# A two-helix minibinder against a bacterial cupin domain

The surface covered by the binder was a patch of β-strands and a short loop on a bacterial (S)-ureidoglycine aminohydrolase cupin domain-containing protein. The binder was an 82-residue helical miniprotein.

Target sequence: MIFITKNHLSSKSPKVSYLDKSDLIYGNPEHRSWILDEAKNGAKFGIWESQTGKWKFSINHWEYCRILEGKSIITDQKTGKSFTVKAGDSFVLQPGFSGIWEALEKTKKEFIAQ

Starting binder sequence: SEEEDRRKNLRFLRIAVAFLLAELEDPNFTEEFMKVLVSKLAEFASFDPELQKGFEEMLGMNKKEGKKKAEEIKAMIEKKLQ

This is the structural model for those sequences.
């Protein structure tokens, strides 16, 4: 059984990005992403990381996530429900999801996206 | 080439099944979440009907049965990559 390890990440440079100010609620977290594998059908496997902060986001693809480190709160705009996620938790973001991500501490996740 | 594309898809599925097997060891990973993930993996496997059928069969299984099936699918992928 193969898992993403700390050593795997250290062998690749991440894509570094910051959010548009209009999406920020507080903070200015640096986001890092690593696309570690990509299938011909467009499916991607990777690692994402955020520093602390709170921002609005939306997603137009399917994404399965497992939190590796940290703690965050995700709020669904349509229902108003919030979900606290921490290391070991898994969840799915459906296409069309719109909400708020609050990283209470540096949060790292692995994901499968399409 | 088609063969290169097929091998890329097989390698991706190998990683995805490893992810699934790790989730199945977690007591907090529910049968409902298993079916959500497996349904998507069946879509990813459309290029190989044998693998796709394996994932689709998991939709009718509990976690214990699902773990055994996922191990069988992993073995099938590894053989196809030889």
């Amino acid at each position: 059984m193969i898992f993403i390890t700390k050593n795997h990440l250290s062998s690749k440079s991440p894509k570094v990005s910051y959010l548009d100010k209009s999406d920020l609620i507080y903070g200015n977290p640096e986001h890092r992403s690593w696309i570690l594998d990509e299938a011909k059908n467009g499916a991607k496997f990777g690692i994402w990381e955020s520093q602390t902060g709170k921002w609005k986001f939306s997603i137009n693809h399917w994404e399965y996530c497992r939190i590796l480190e940290g703690k965050s709160i995700i709020t669904d705009q349509k229902t108003g429900k919030s979900f606290t996620v921490k290391a070991g938790d898994s969840f799915v973001l459906q296409p069309g999801f719109s909400g708020i991500w609050e990283a209470l501490e540096k949060t790292k996740k692995e994901f499968i996206a399409q | 080439s088609e063969e290169e594309d097929r091998r890329k898809n097989l390698r991706f599925l190998r990683i995805a099944v490893a992810f699934l097997l790790a989730e199945l060891e977690d007591p907090n990973f529910t049968e409902e979440f298993m079916k959500v993930l497996v349904s998507k993996l069946a879509e990813f496997a459309s290029f190989d009907p044998e693998l796709q059928k394996g994932f689709e069969e998991m939709l009718g299984m509990n976690k214990k049965e699902g773990k055994k099936k996922a191990e069988e699918i992993k073995a099938m992928i590894e053989k196809k990559l030889q």

The patch mixed aromatic and aliphatic target residues (F45, W62, Y64, V92, I112) with charged and polar ones (D37, K40, R66, D89, S90). All structures were predicted, and each effect came from comparing modelled interfaces, not from measurement. Every variant was made from the best design so far, called the parent.

## 1. L21Q and F33Y

The starting binder had no reliable placement on the target, so its residues had no assignable contacts. L21Q in helix 1 and F33Y in helix 2 both added polarity. Computed binding stayed about level. The placement remained uncertain, and the parent was kept.

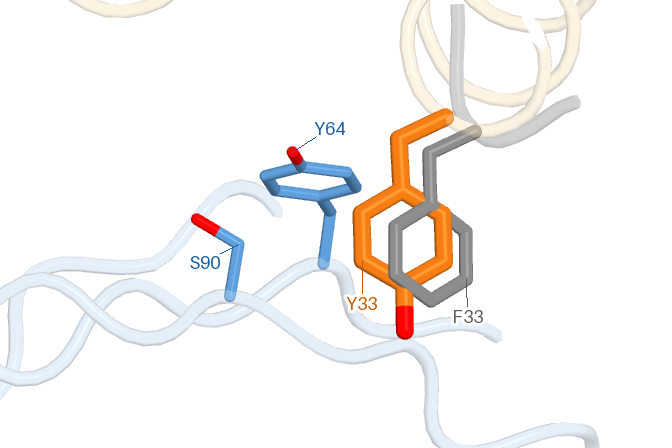
F33Y is shown near target Y64 and S90, with the old side chain gray, the new one orange and target residues blue. In every panel, a dashed line is a polar contact in that particular model; the text follows the consensus of the predictions, so the two can differ.

## 2. R11N and F12L

These changes in helix 1, whose partners were still unknown, removed a positive charge and an aromatic ring. The variant was a poorer predicted binder. With neither design docked convincingly, contacts could not explain why.

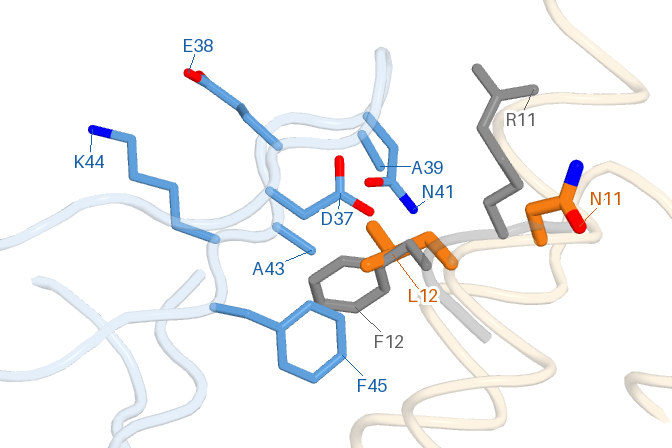
R11N and F12L are shown near target D37, A43 and F45.

## 3. K40R

Binder K40, in helix 2 and likewise without a defined partner, became arginine. Although the charge was preserved, computed binding went down. The model was again too uncertain to suggest a cause.

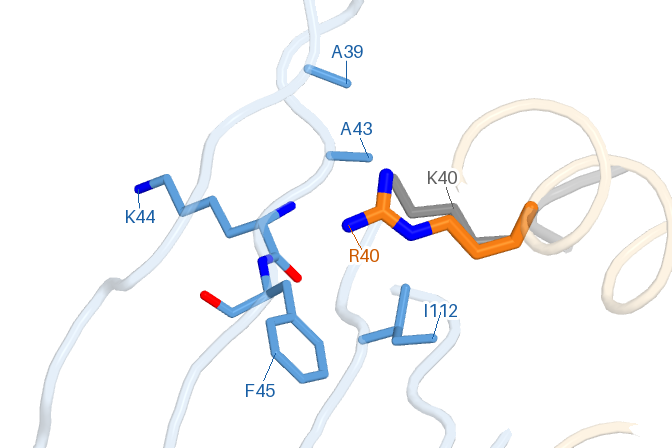
K40R is shown near target A43, F45 and I112, with the parent overlaid on the variant's model.

## 4. D5Q and I15A

In the still unplaced helix 1, D5Q neutralized an acid and I15A trimmed a hydrophobic side chain. The pair brought a predicted loss. No dependable interface emerged, and the starting design remained the parent.

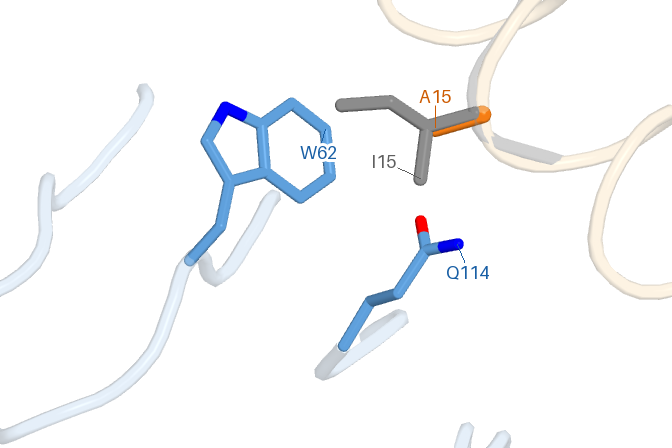
I15A is shown near target W62 and Q114, with the parent overlaid on the variant's model.

## 5. F19M

F19, another helix 1 residue with no established contacts, became methionine. The modelled interaction got much stronger, and the binder now adopted a well-defined position. M19 nestled against target F45, Y64, E110 and I112. A slender, flexible side chain probably fitted among these residues more easily than a rigid ring. This variant became the parent.

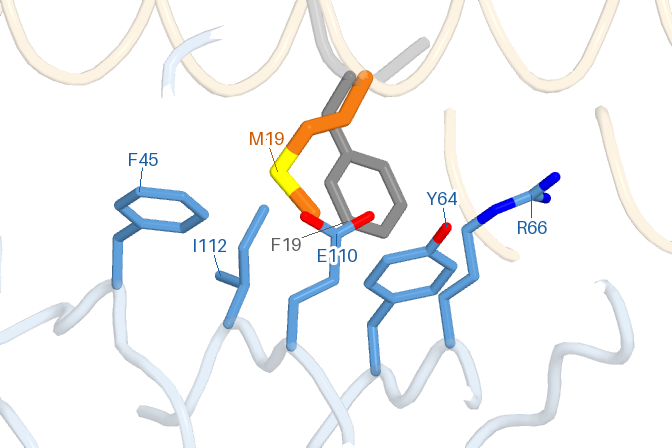
F19M is shown among target F45, Y64, R66, E110 and I112.

## 6. F12L and E23K

Both changes lay in helix 1. F12 rested on target D37, E38, A39, A43, K44, F45 and I112. E23 lay against target Y64, hydrogen-bonded to Y64 and S90, and formed a salt bridge with R66.

The variant was predicted to bind far more weakly and lost its defined position. Leucine may have underfilled the ring's site, and lysine would have faced the like charge of R66, but the two effects could not be separated.

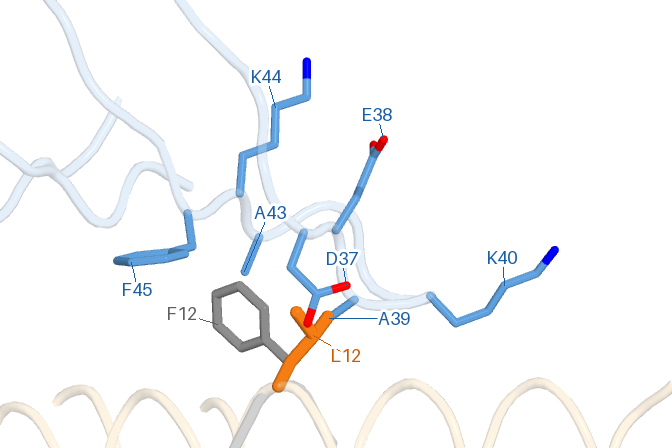
F12L is shown near target D37, A43 and F45, with the variant overlaid on the parent's model.

## 7. L37K

Binder L37, in helix 2, sat against the rings of target W62 and Y64. When it became lysine, computed binding went down sharply. The docking was no longer reliable, plausibly because a charge was costly to bury against this aromatic surface.

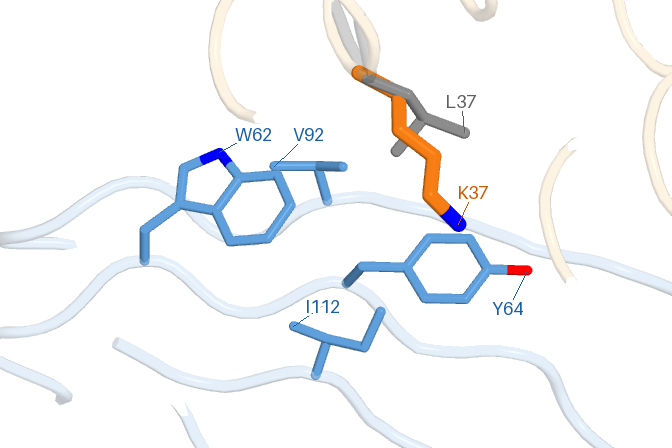
L37K is shown near target W62, Y64, V92 and I112, with the variant overlaid on the parent's model.

## 8. E23Y and F33Y

Tyrosine replaced both E23, the partner of target Y64, R66 and S90, and F33, which covered target Y64, S90, F91 and V92. A large predicted loss followed, leaving the placement uncertain. Removing the salt bridge to R66 was one likely cost, though the added hydroxyl at position 33 may also have contributed.

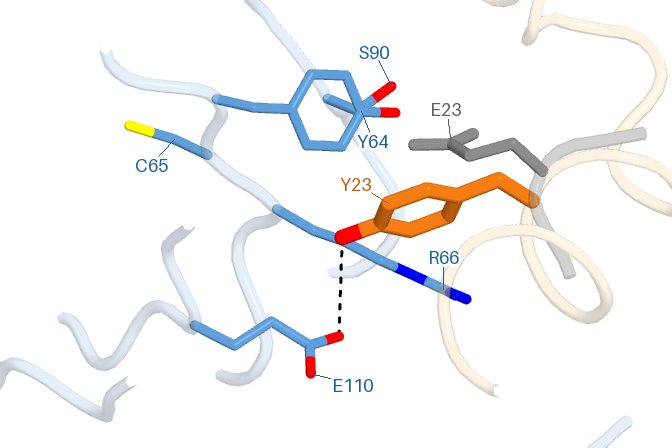
E23Y is shown near target Y64, R66, S90 and E110.

## 9. I15F and F33Y

I15 touched target D37 and F45 from helix 1. Its change to phenylalanine was combined with F33Y, over the patch around target Y64 and V92. The modelled interaction got much weaker, and no trustworthy complex formed. Either enlarged side chain could have fitted badly, and neither was tested alone.

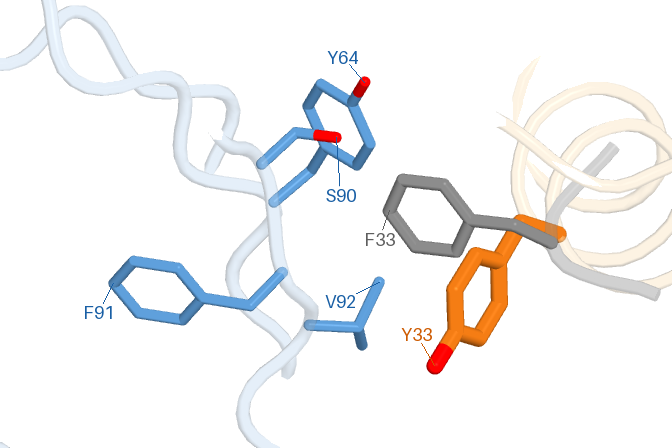
F33Y is shown near target Y64, S90, F91 and V92.

## 10. K8Q

K8, early in helix 1, only grazed target K40. Replacing it with glutamine left computed binding essentially unchanged. Q8 leaned on target K40 and hydrogen-bonded to the backbone of E38, but a bond at this edge probably offered little advantage over one to water. The parent was retained.

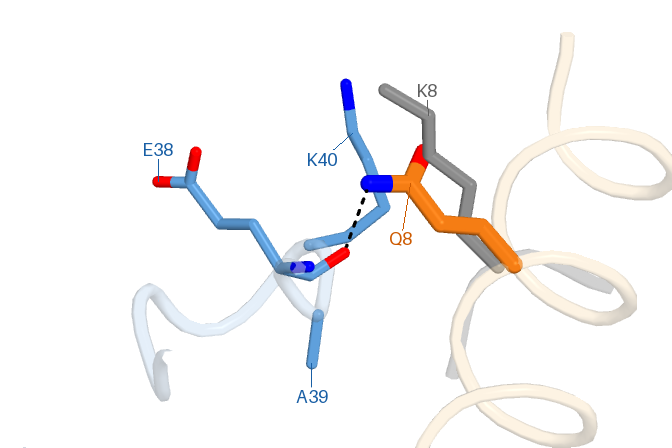
K8Q is shown beside target E38, A39 and K40.

## 11. F12Y

This change added only a hydroxyl to F12, the ring seated between target residues 37–39 and 43–45 and reaching I112. The variant was a far poorer predicted binder, with no settled placement. The site apparently lacked either room or a bonding partner for the hydroxyl.

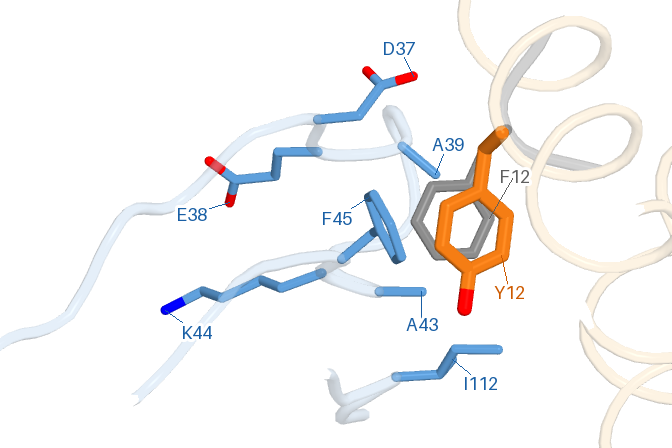
F12Y is shown among target D37, A39, A43, F45 and I112.

## 12. R11F

R11, in helix 1, made only marginal contact with target D37. With phenylalanine there, the binder was predicted to bind more weakly. F11 also just brushed D37, so direct contacts explained little, although losing a positive charge near that acid may have mattered.

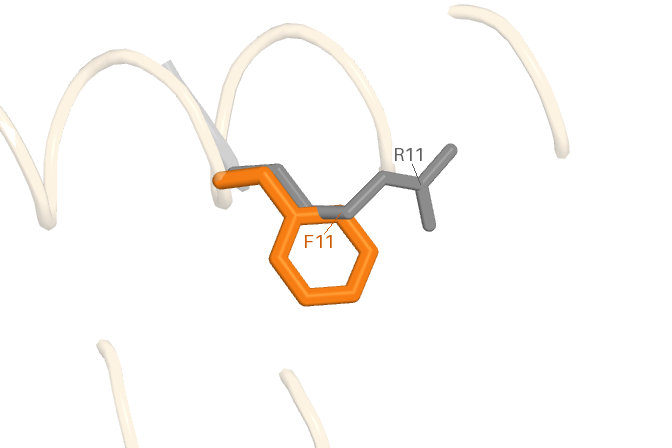
R11F is shown with no target residue close enough to be drawn.

## 13. I15R

I15, lying against target D37 and F45, became arginine. Computed binding went up greatly. R15 kept both contacts, reached target L36, hydrogen-bonded to H8 and formed a salt bridge with D37. Arginine probably suited this mixed site because its hydrocarbon stem could cover nonpolar surface while its tip paired with the acid.

Elsewhere, binder M19 and E23 settled against target R66, while binder L37 lost contact with target W62 and binder K40 stopped resting on target Q114. I15R joined F19M in the parent.

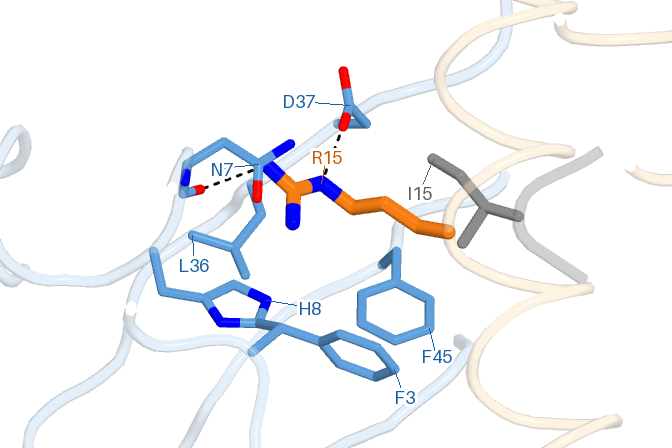
I15R is shown near target H8, L36, D37 and F45.

## 14. E23D and F33L

E23D shortened the acid that engaged target Y64, R66 and S90. F33L shrank the side chain covering target Y64, S90, F91 and V92. Together they gave a predicted gain.

D23 kept the hydrogen bonds and salt bridge with less surface contact. L33 touched only Y64 and S90, while binder V36 now met target V92. Binder A18 left target F3, and binder D26 approached the like-charged target D89. The smaller side chains may have let the helices seat better, but neither could be credited alone. Both changes were carried forward.

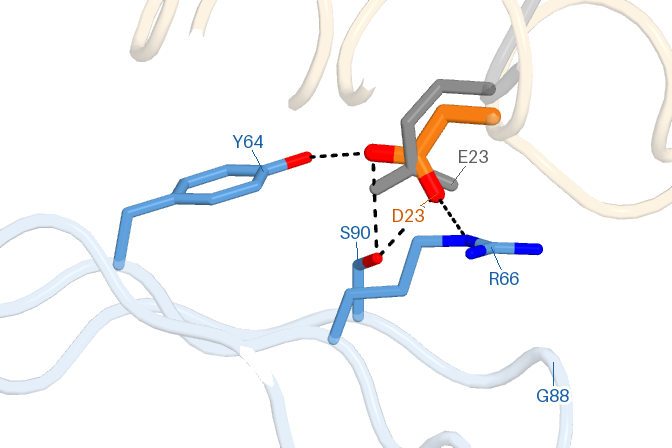
E23D is shown near target Y64, R66, G88 and S90.

## 15. K8L

K8, which now skimmed target E38, became leucine. The modelled interaction was about as strong as before. L8 was equally peripheral, and binder F12 lost its contact with target E38. As with glutamine, position 8 seemed to contribute little, and the parent stood.

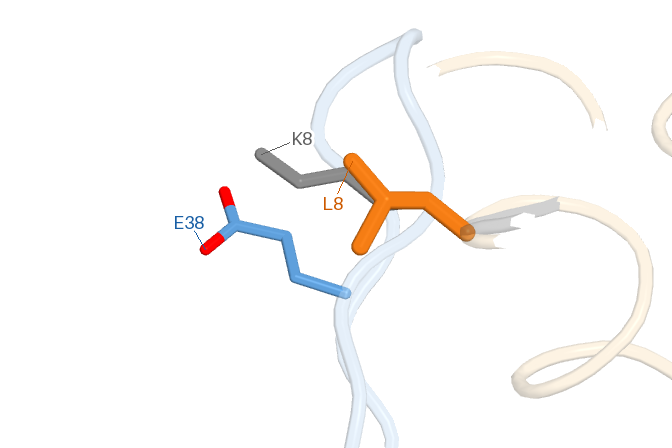
K8L is shown beside target E38.

## 16. M19F

M19 lay among target F45, Y64, R66, E110 and I112. Restoring the original phenylalanine produced a large predicted loss. The ring kept those neighbors and added target C65 and F111, but the salt bridge from binder R11 to target D37 disappeared, as did the close approach of binder D26 to target D89. The bulkier ring probably shifted the helix, and more contacts did not mean a better fit.

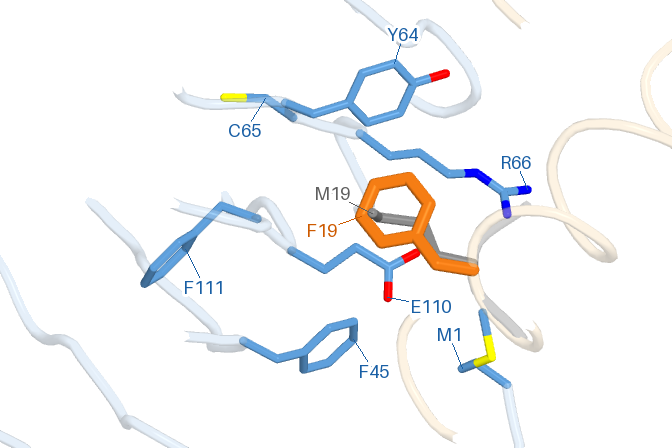
M19F is shown among target F45, Y64, C65, R66, E110 and F111.

## What the predictions favored

The best design was variant 14, carrying I15R, F19M, E23D and F33L. It had a confidently modelled interface and was predicted to bind far more tightly than the start.

Final binder sequence: SEEEDRRKNLRFLRRAVAMLLADLEDPNFTEELMKVLVSKLAEFASFDPELQKGFEEMLGMNKKEGKKKAEEIKAMIEKKLQ

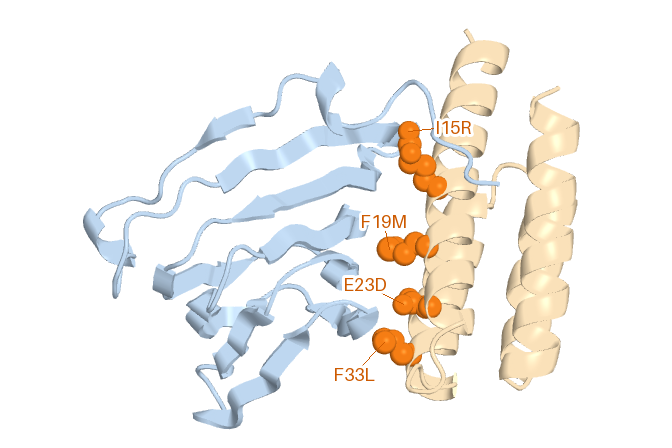
The final complex is shown with the target pale blue, the binder pale orange and the changed side chains as orange spheres.

On helix 1, the predictions favored phenylalanine at 12 and flexible methionine at 19, both against target F45 and I112. Complementary charges flanked them: arginines at 11 and 15 for target D37, and an acid at 23 for target R66, Y64 and S90. On helix 2, they favored leucine at 37 against target Y64, and leucine at 33 when paired with D23. Binder V36, K40 and F44 completed that side, while position 8 tolerated varied chemistry.

The changes to avoid, by these predictions, were a hydroxyl on the ring at 12, phenylalanine at 11 or 19, and lysine at 37. Losing the acid at 23 and placing tyrosine at 33 were also suspect, though each was tested only alongside another change.